The target is a transposase, with the sequence MPRQRRTFTPEFKLQMVKLYENGKSRAAIAREYDLTPSGLDRWIKNHQETGSFTAKDNRTDAEIELEKLRKENQRLLMENDILKQAALIMGRK

The starting minibinder has the sequence SRRRGLRLLVREVRERNERIARNYREIIRLLARLIKLDEEDDNYDDEDETEEERRRRKRRFRRKRRRIMAEFAEDLRAYKNLFREVKELLQ

Here is the predicted structure of the unmutated complex.
Amino acid sequence: MPRQRRTFTPEFKLQMVKLYENGKSRAAIAREYDLTPSGLDRWIKNHQETGSFTAKDNRTDAEIELEKLRKENQRLLMENDILKQAALIMGRK
Amino acid sequence: SRRRGLRLLVREVRERNERIARNYREIIRLLARLIKLDEEDDNYDDEDETEEERRRRKRRFRRKRRRIMAEFAEDLRAYKNLFREVKELLQ
Repeated sequence: MPRQRRTFTPEFKLQMVKLYENGKSRAAIAREYDLTPSGLDRWIKNHQETGSFTAKDNRTDAEIELEKLRKENQRLLMENDILKQAALIMGRK
Repeated sequence: SRRRGLRLLVREVRERNERIARNYREIIRLLARLIKLDEEDDNYDDEDETEEERRRRKRRFRRKRRRIMAEFAEDLRAYKNLFREVKELLQ
């Protein structure tokens, strides 16, 4: 049988994450509340990264990833500027 | 849609960051090669070396060094272009 698609309120998602944080295993939560393990893991990960499930704080995975990539780009810029200076110094020989 | 556009943007930025990271590692490798080349030439045992042998060694050293520096120039241009592209994507 194909699994039905379900929607969940932010409050419900937060309740599931709180059960996990208080020591309940993911397997027990998934079985007890009829959730897929992948869905539950995604909610736990999102909470650890954002700290909230409100509509403003439940940004898509895409928005979260873009912010990580922006920060990575800034780090890469700084590192490459240092290498550029090293290359120019070395090239004087 | 906005969601579809955002996923495309993430993909474009991720791909360019990955290319920048590869370029960064290439530049580090070239610096290591250059340092090793300079060390080998500086530390060469020239006690019994004739003047002709010295001239040949220095010519070979300069040629190798020039080749490495050309690779640096190419990688530095690629790096600048990639960062410009990311800046434009992120506005």

All structures and changes in binding described here are computed predictions, not laboratory measurements.

The first step makes the mutation L6I in the binder's first helix. Its predicted affinity roughly equals that of the parent, meaning the best design so far. Leucine and isoleucine both rest against target Ala62 and Glu63, and the loss of a distant salt bridge between binder Asp38 and target Lys93 has no evident cost. Only improvements are carried forward, so Leu6 stays.

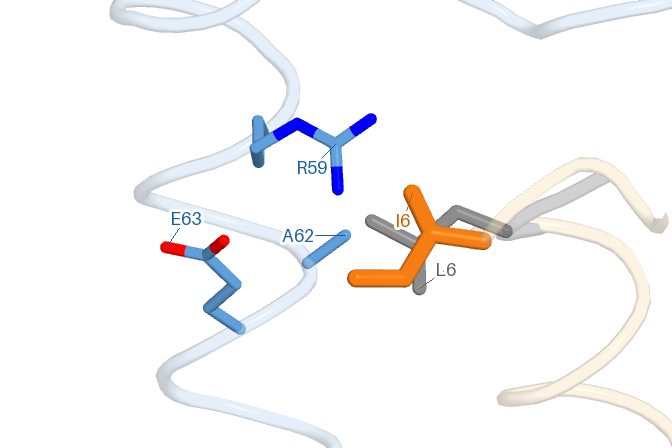
L6I beside target Arg59, Ala62 and Glu63, with the parent overlaid on the new pose, the old side chain in gray, the new one in orange and target residues in blue. Throughout, dashed lines are the polar contacts of just the one model drawn; the text counts only contacts that most of the models share.

With V13A, affinity for the target is expected to decrease. Binder Val13 lies against target Leu69, whereas the alanine variant cannot be placed reliably on the target. Removing two methyl groups probably leaves this hydrophobic contact underfilled, and the parent keeps valine.

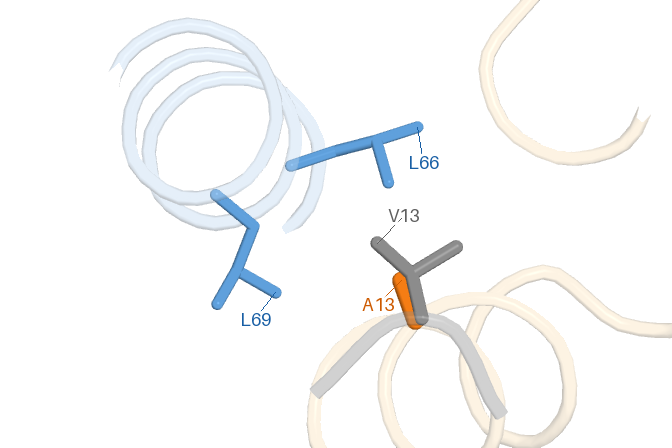
V13A with target Leu66 and Leu69.

For N17S, the prediction in short is weaker binding. Binder Asn17 hydrogen-bonds to target Asn73 and to the backbone of Leu69, while fitting against Asn73 and Leu76. The serine variant has no dependable pose. Its short hydroxyl side chain presumably cannot bridge both partners as the amide does, and Asn17 is retained.

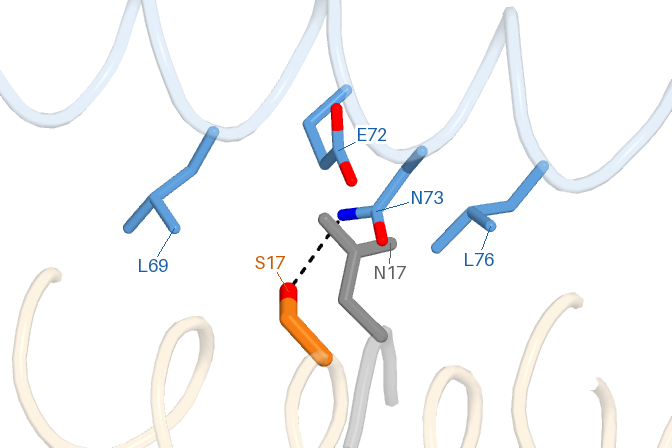
N17S with target Leu69, Glu72, Asn73 and Leu76.

The modelled affinity conferred by R65E, in the binder's second helix, trails that of the parent. Binder Arg65 donates a hydrogen bond to the backbone of target Met90 and lies along target Lys93. Glutamate cannot donate that bond, which may account for the decline, although the variant's placement is too uncertain to show its contacts. Arginine stays.

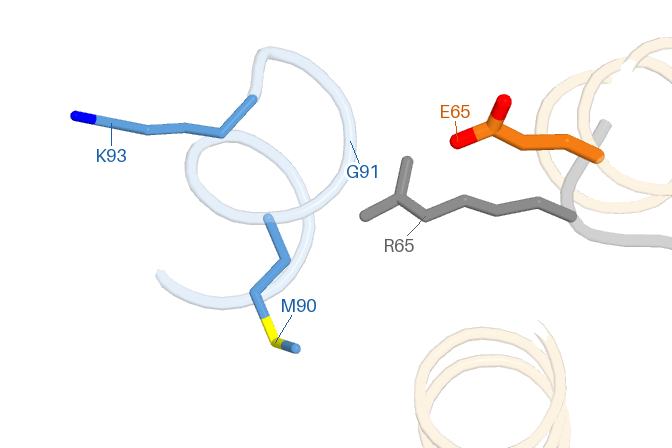
R65E with target Met90, Gly91 and Lys93.

With Y24Q, in the first helix, predicted affinity increases greatly. Binder Tyr24 presses its ring against target Glu79, Asn80 and Leu83. Glutamine keeps the contact with Leu83 and forms a hydrogen bond to Glu79. A slim, flexible amide appears to suit this partly polar patch better than a bulky aromatic ring does. The variant becomes the parent.

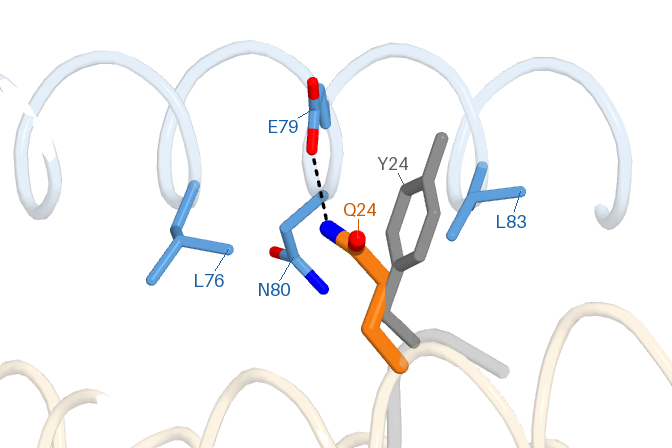
Y24Q with target Leu76, Glu79, Asn80 and Leu83.

The forecast for R14Y is much weaker binding. Arg14, in the binder's first helix, forms a salt bridge with target Glu65 and leans on target Leu69. Tyrosine preserves the nonpolar contact but has no charge to offer the glutamate, which suggests that this parent relies on the ion pair. The mutation is dropped.

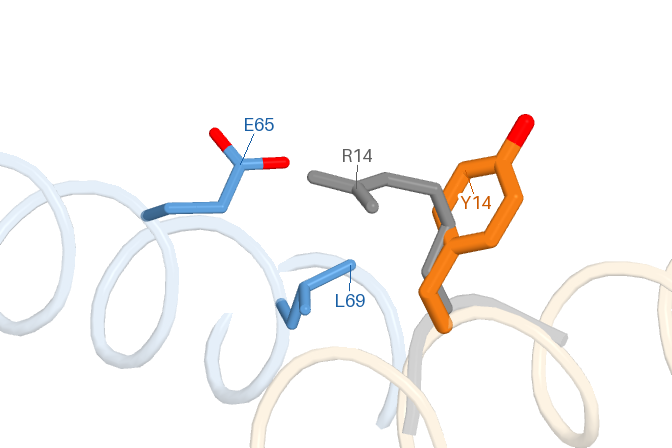
R14Y with target Glu65 and Leu69.

The affinity computed for V13L falls below the parent's. Leucine still meets target Leu69 and also reaches Arg70, but binder Leu90, on the second helix, loses its contact with target Leu66. The larger residue may disturb the fit of its neighbors. Since alanine also fares worse, this site seems to favor a side chain of about valine's size, and Val13 remains.

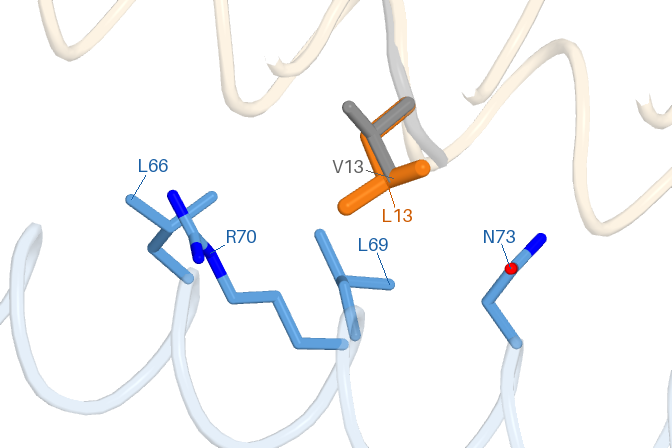
V13L with target Leu66, Leu69, Arg70 and Asn73, the parent overlaid on the new pose.

When the second helix carries F83S, affinity is predicted to decrease. The ring of binder Phe83 spans target Asn73, Leu76, Leu77 and Asn80, whereas serine only grazes Leu77. Binder Tyr79 now settles against Leu77 and hydrogen-bonds to its backbone, but this apparently does not make up for the surface that the ring covers. Phenylalanine is kept.

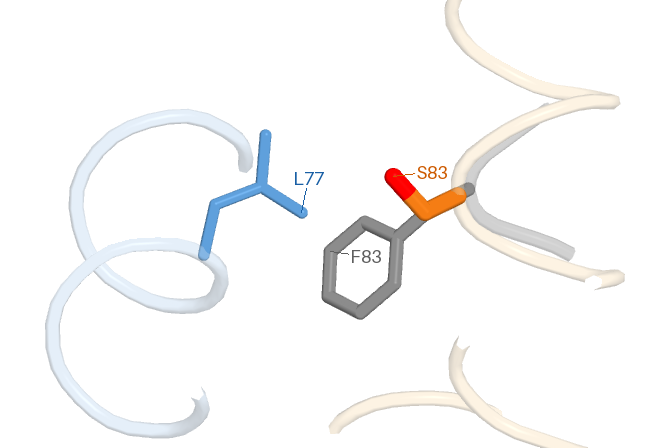
F83S with target Leu77, the parent overlaid on the new pose.

In brief, R14V is expected to bind far more weakly. Valine has neither the charge with which binder Arg14 pairs with target Glu65 nor the long stem it can lay against Leu69. The variant yields no trustworthy pose, so these possible causes cannot be separated. The parent is unchanged.

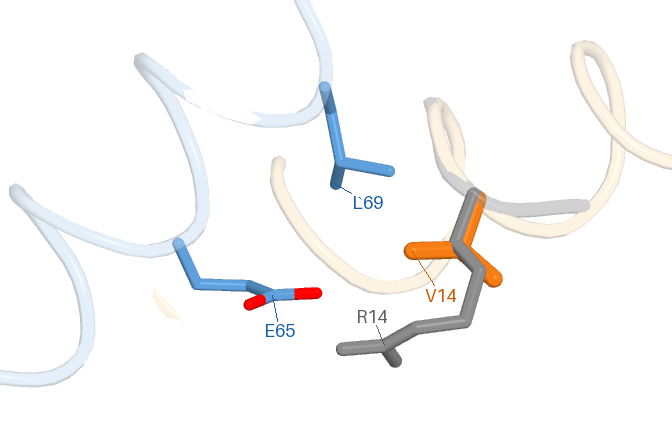
R14V with target Glu65 and Leu69, the variant overlaid on the parent's pose.

The predicted affinity conferred by R14M trails the parent's by a wide margin. Again the variant cannot be placed with confidence. Methionine is long and flexible enough that it might reach target Leu69, but it cannot form a salt bridge with Glu65. In this parent, length without charge seems insufficient, and Arg14 stays.

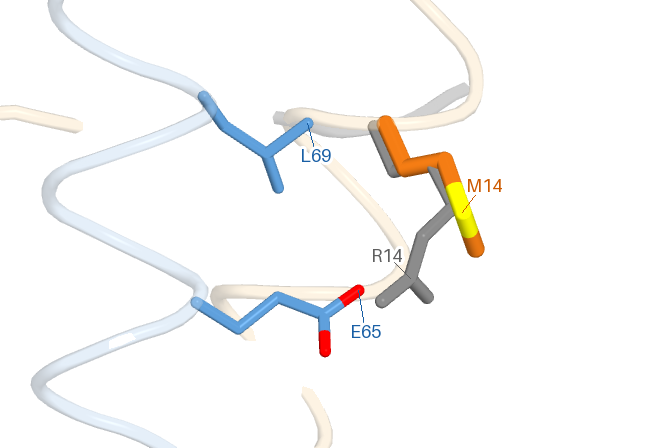
R14M with target Glu65 and Leu69.

With V10I, modelled affinity stays about where it is. Val10, in the binder's first helix, sits among target Ala62, Glu65 and Leu66. Isoleucine keeps these neighbors and extends to Leu69. There seems to be room for the extra carbon but little reward for it, so valine remains.

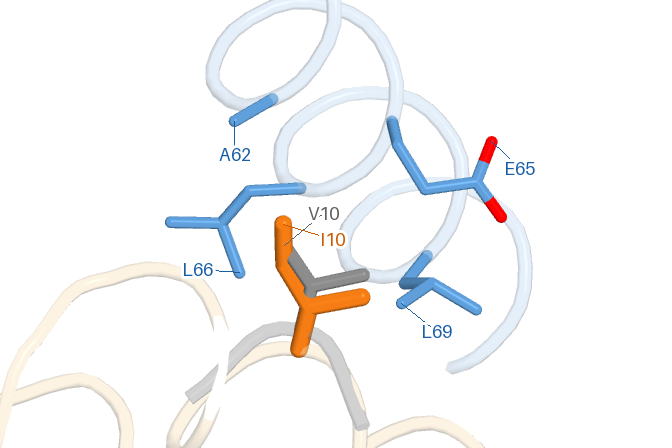
V10I with target Ala62, Glu65, Leu66 and Leu69.

For L6S, the prediction is essentially no change in binding. Serine gives up the contacts of binder Leu6 with target Ala62 and Glu63 and finds no stable replacement. Together with L6I, this step suggests that the position lies at the fringe of the interface and contributes little. The parent stands.

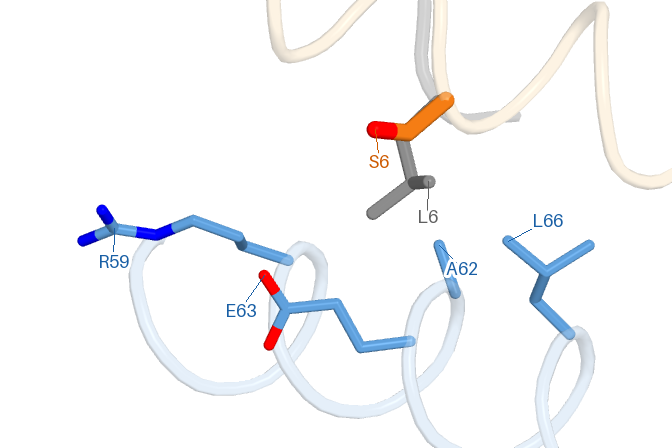
L6S with target Arg59, Ala62, Glu63 and Leu66.

The computed affinity conferred by F72I, in the second helix, exceeds that of the parent. Binder Phe72 rests on target Ala87, which isoleucine only brushes, so the contacts do not explain the gain. One possibility is that the smaller side chain lets the helices sit together more comfortably. F72I joins Y24Q in the new parent.

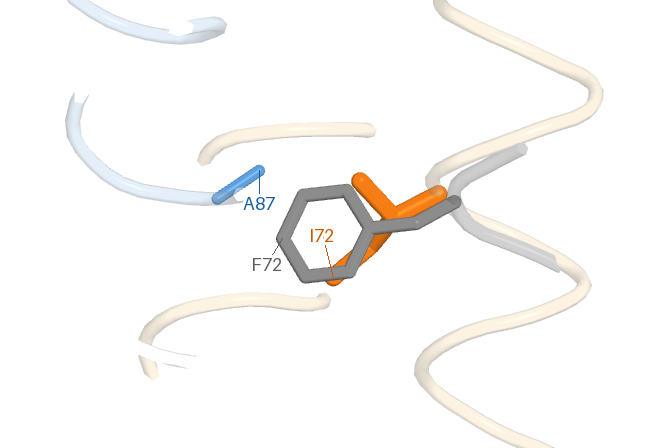
F72I with target Ala87, the earlier binder overlaid on the new pose.

In the case of L34I, affinity is expected to hold roughly steady. Either isomer at this first-helix position lies against target Met90. Binder Leu31, Ile35 and Met69 also close in on that methionine in the variant, yet the added packing brings no clear benefit. Leu34 is retained.

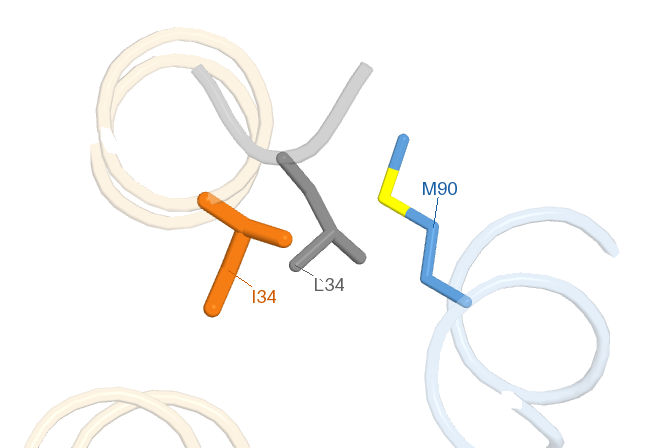
L34I with target Met90.

The forecast for the adjacent mutation, I35V, is little change in binding. Binder Ile35 makes only glancing contact with target Met90 in this parent, and valine does the same. The deleted carbon probably buries little surface, and the mutation is not carried forward.

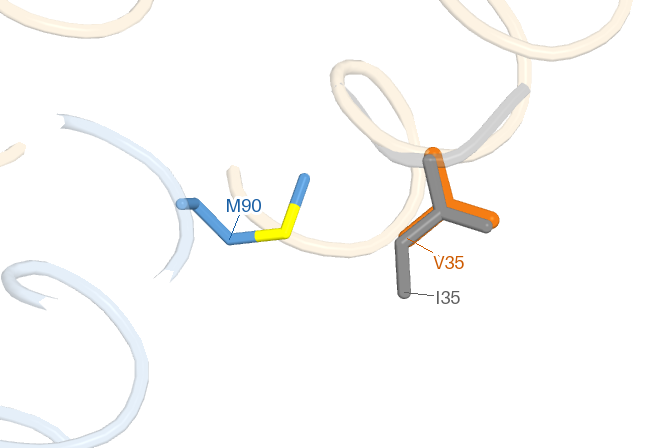
I35V with target Met90.

The affinity predicted for L9Y is lower than the parent's. Binder Leu9 fits against target Leu66, but tyrosine, though larger, scarcely meets it. New contacts appear elsewhere, from binder Leu6, Arg7 and Gln24 to target Arg59, Asn58 and Glu79, respectively. The ring may shift the binder at the expense of a well-matched pair of leucines, and Leu9 stays.

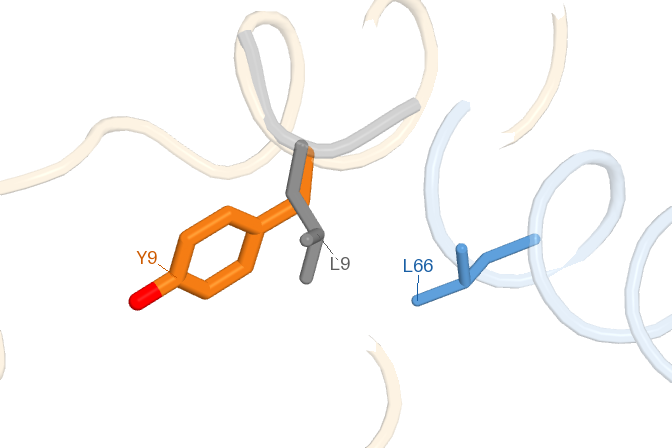
L9Y with target Leu66.

With Y79N, in the second helix, affinity is expected to increase. Binder Tyr79 lies against target Asn80 and hydrogen-bonds to its backbone, whereas asparagine bonds to its side chain. Binder Gln24 now also touches and hydrogen-bonds to Asn80, and binder Leu31 gains contact with target Ala86. Amides both donate and accept hydrogen bonds, so removing the ring plausibly lets a small polar network form around Asn80 from both helices. This variant becomes the parent.

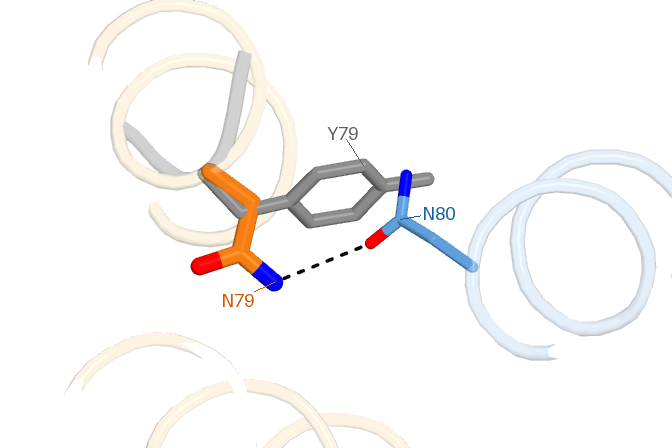
Y79N with target Asn80, the earlier binder overlaid on the new pose.

For R14M, repeated on this parent, the prediction in short is about the same binding. Methionine keeps the contact with target Leu69 and loses the salt bridge to Glu65. The same mutation is very costly without F72I and Y79N, so the improved interface may depend less on that ion pair, although the two mutations' shares in this tolerance cannot be separated. Arg14 is kept.

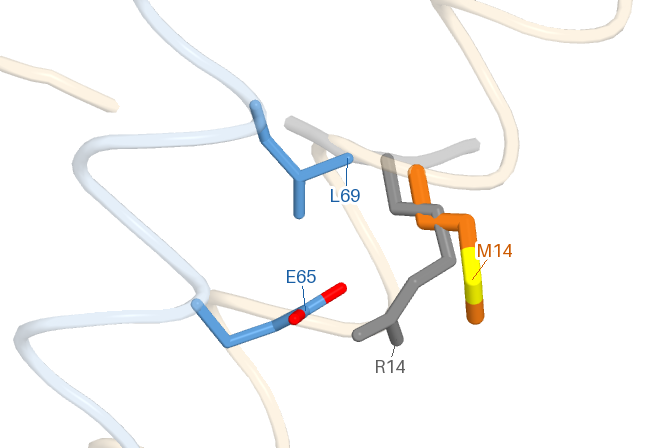
R14M with target Glu65 and Leu69.

The best design overall carries Y24Q, F72I and Y79N. It has a confidently modelled interface and is predicted to bind far better than the starting design. Its sequence is SRRRGLRLLVREVRERNERIARNQREIIRLLARLIKLDEEDDNYDDEDETEEERRRRKRRFRRKRRRIMAEIAEDLRANKNLFREVKELLQ

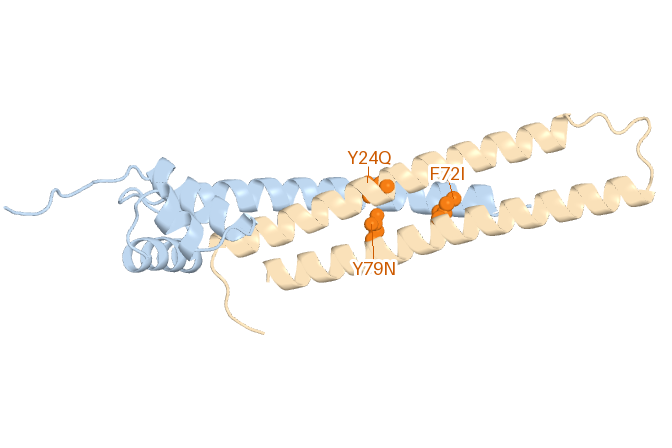
The whole final complex, with the target in pale blue, the binder in pale orange and the side chains that differ from the start as orange spheres.

Against this helical target, the predictions favor a two-helix binder that combines closely sized nonpolar residues with a central group of amides. Binder Asn17 hydrogen-bonds to target Asn73 and the backbone of Leu69. Binder Gln24 and Asn79 converge on target Asn80, with Gln24 also bonding to the backbone of target Leu76. Serine at position 17 and tyrosine at 24 or 79 are best avoided.

The favored nonpolar residues on the binder are leucine at 9 against target Leu66, valine at 13 against target Leu69, and a broad phenylalanine ring at 83 across target Leu76 and Leu77. Tyrosine at 9, alanine or leucine at 13, and serine at 83 all lower predicted affinity, while at 72 isoleucine is preferred to phenylalanine. Binder positions 6, 10, 34 and 35 tolerate the changes tried, and extra contacts there bring no evident gain.

Toward the ends of the interface, the predictions favor arginine over glutamate at binder position 65, where it donates a hydrogen bond to the backbone of target Met90. Arginine is also the safest choice at binder position 14, opposite target Glu65, where its charge appears to matter most when the rest of the interface fits less well.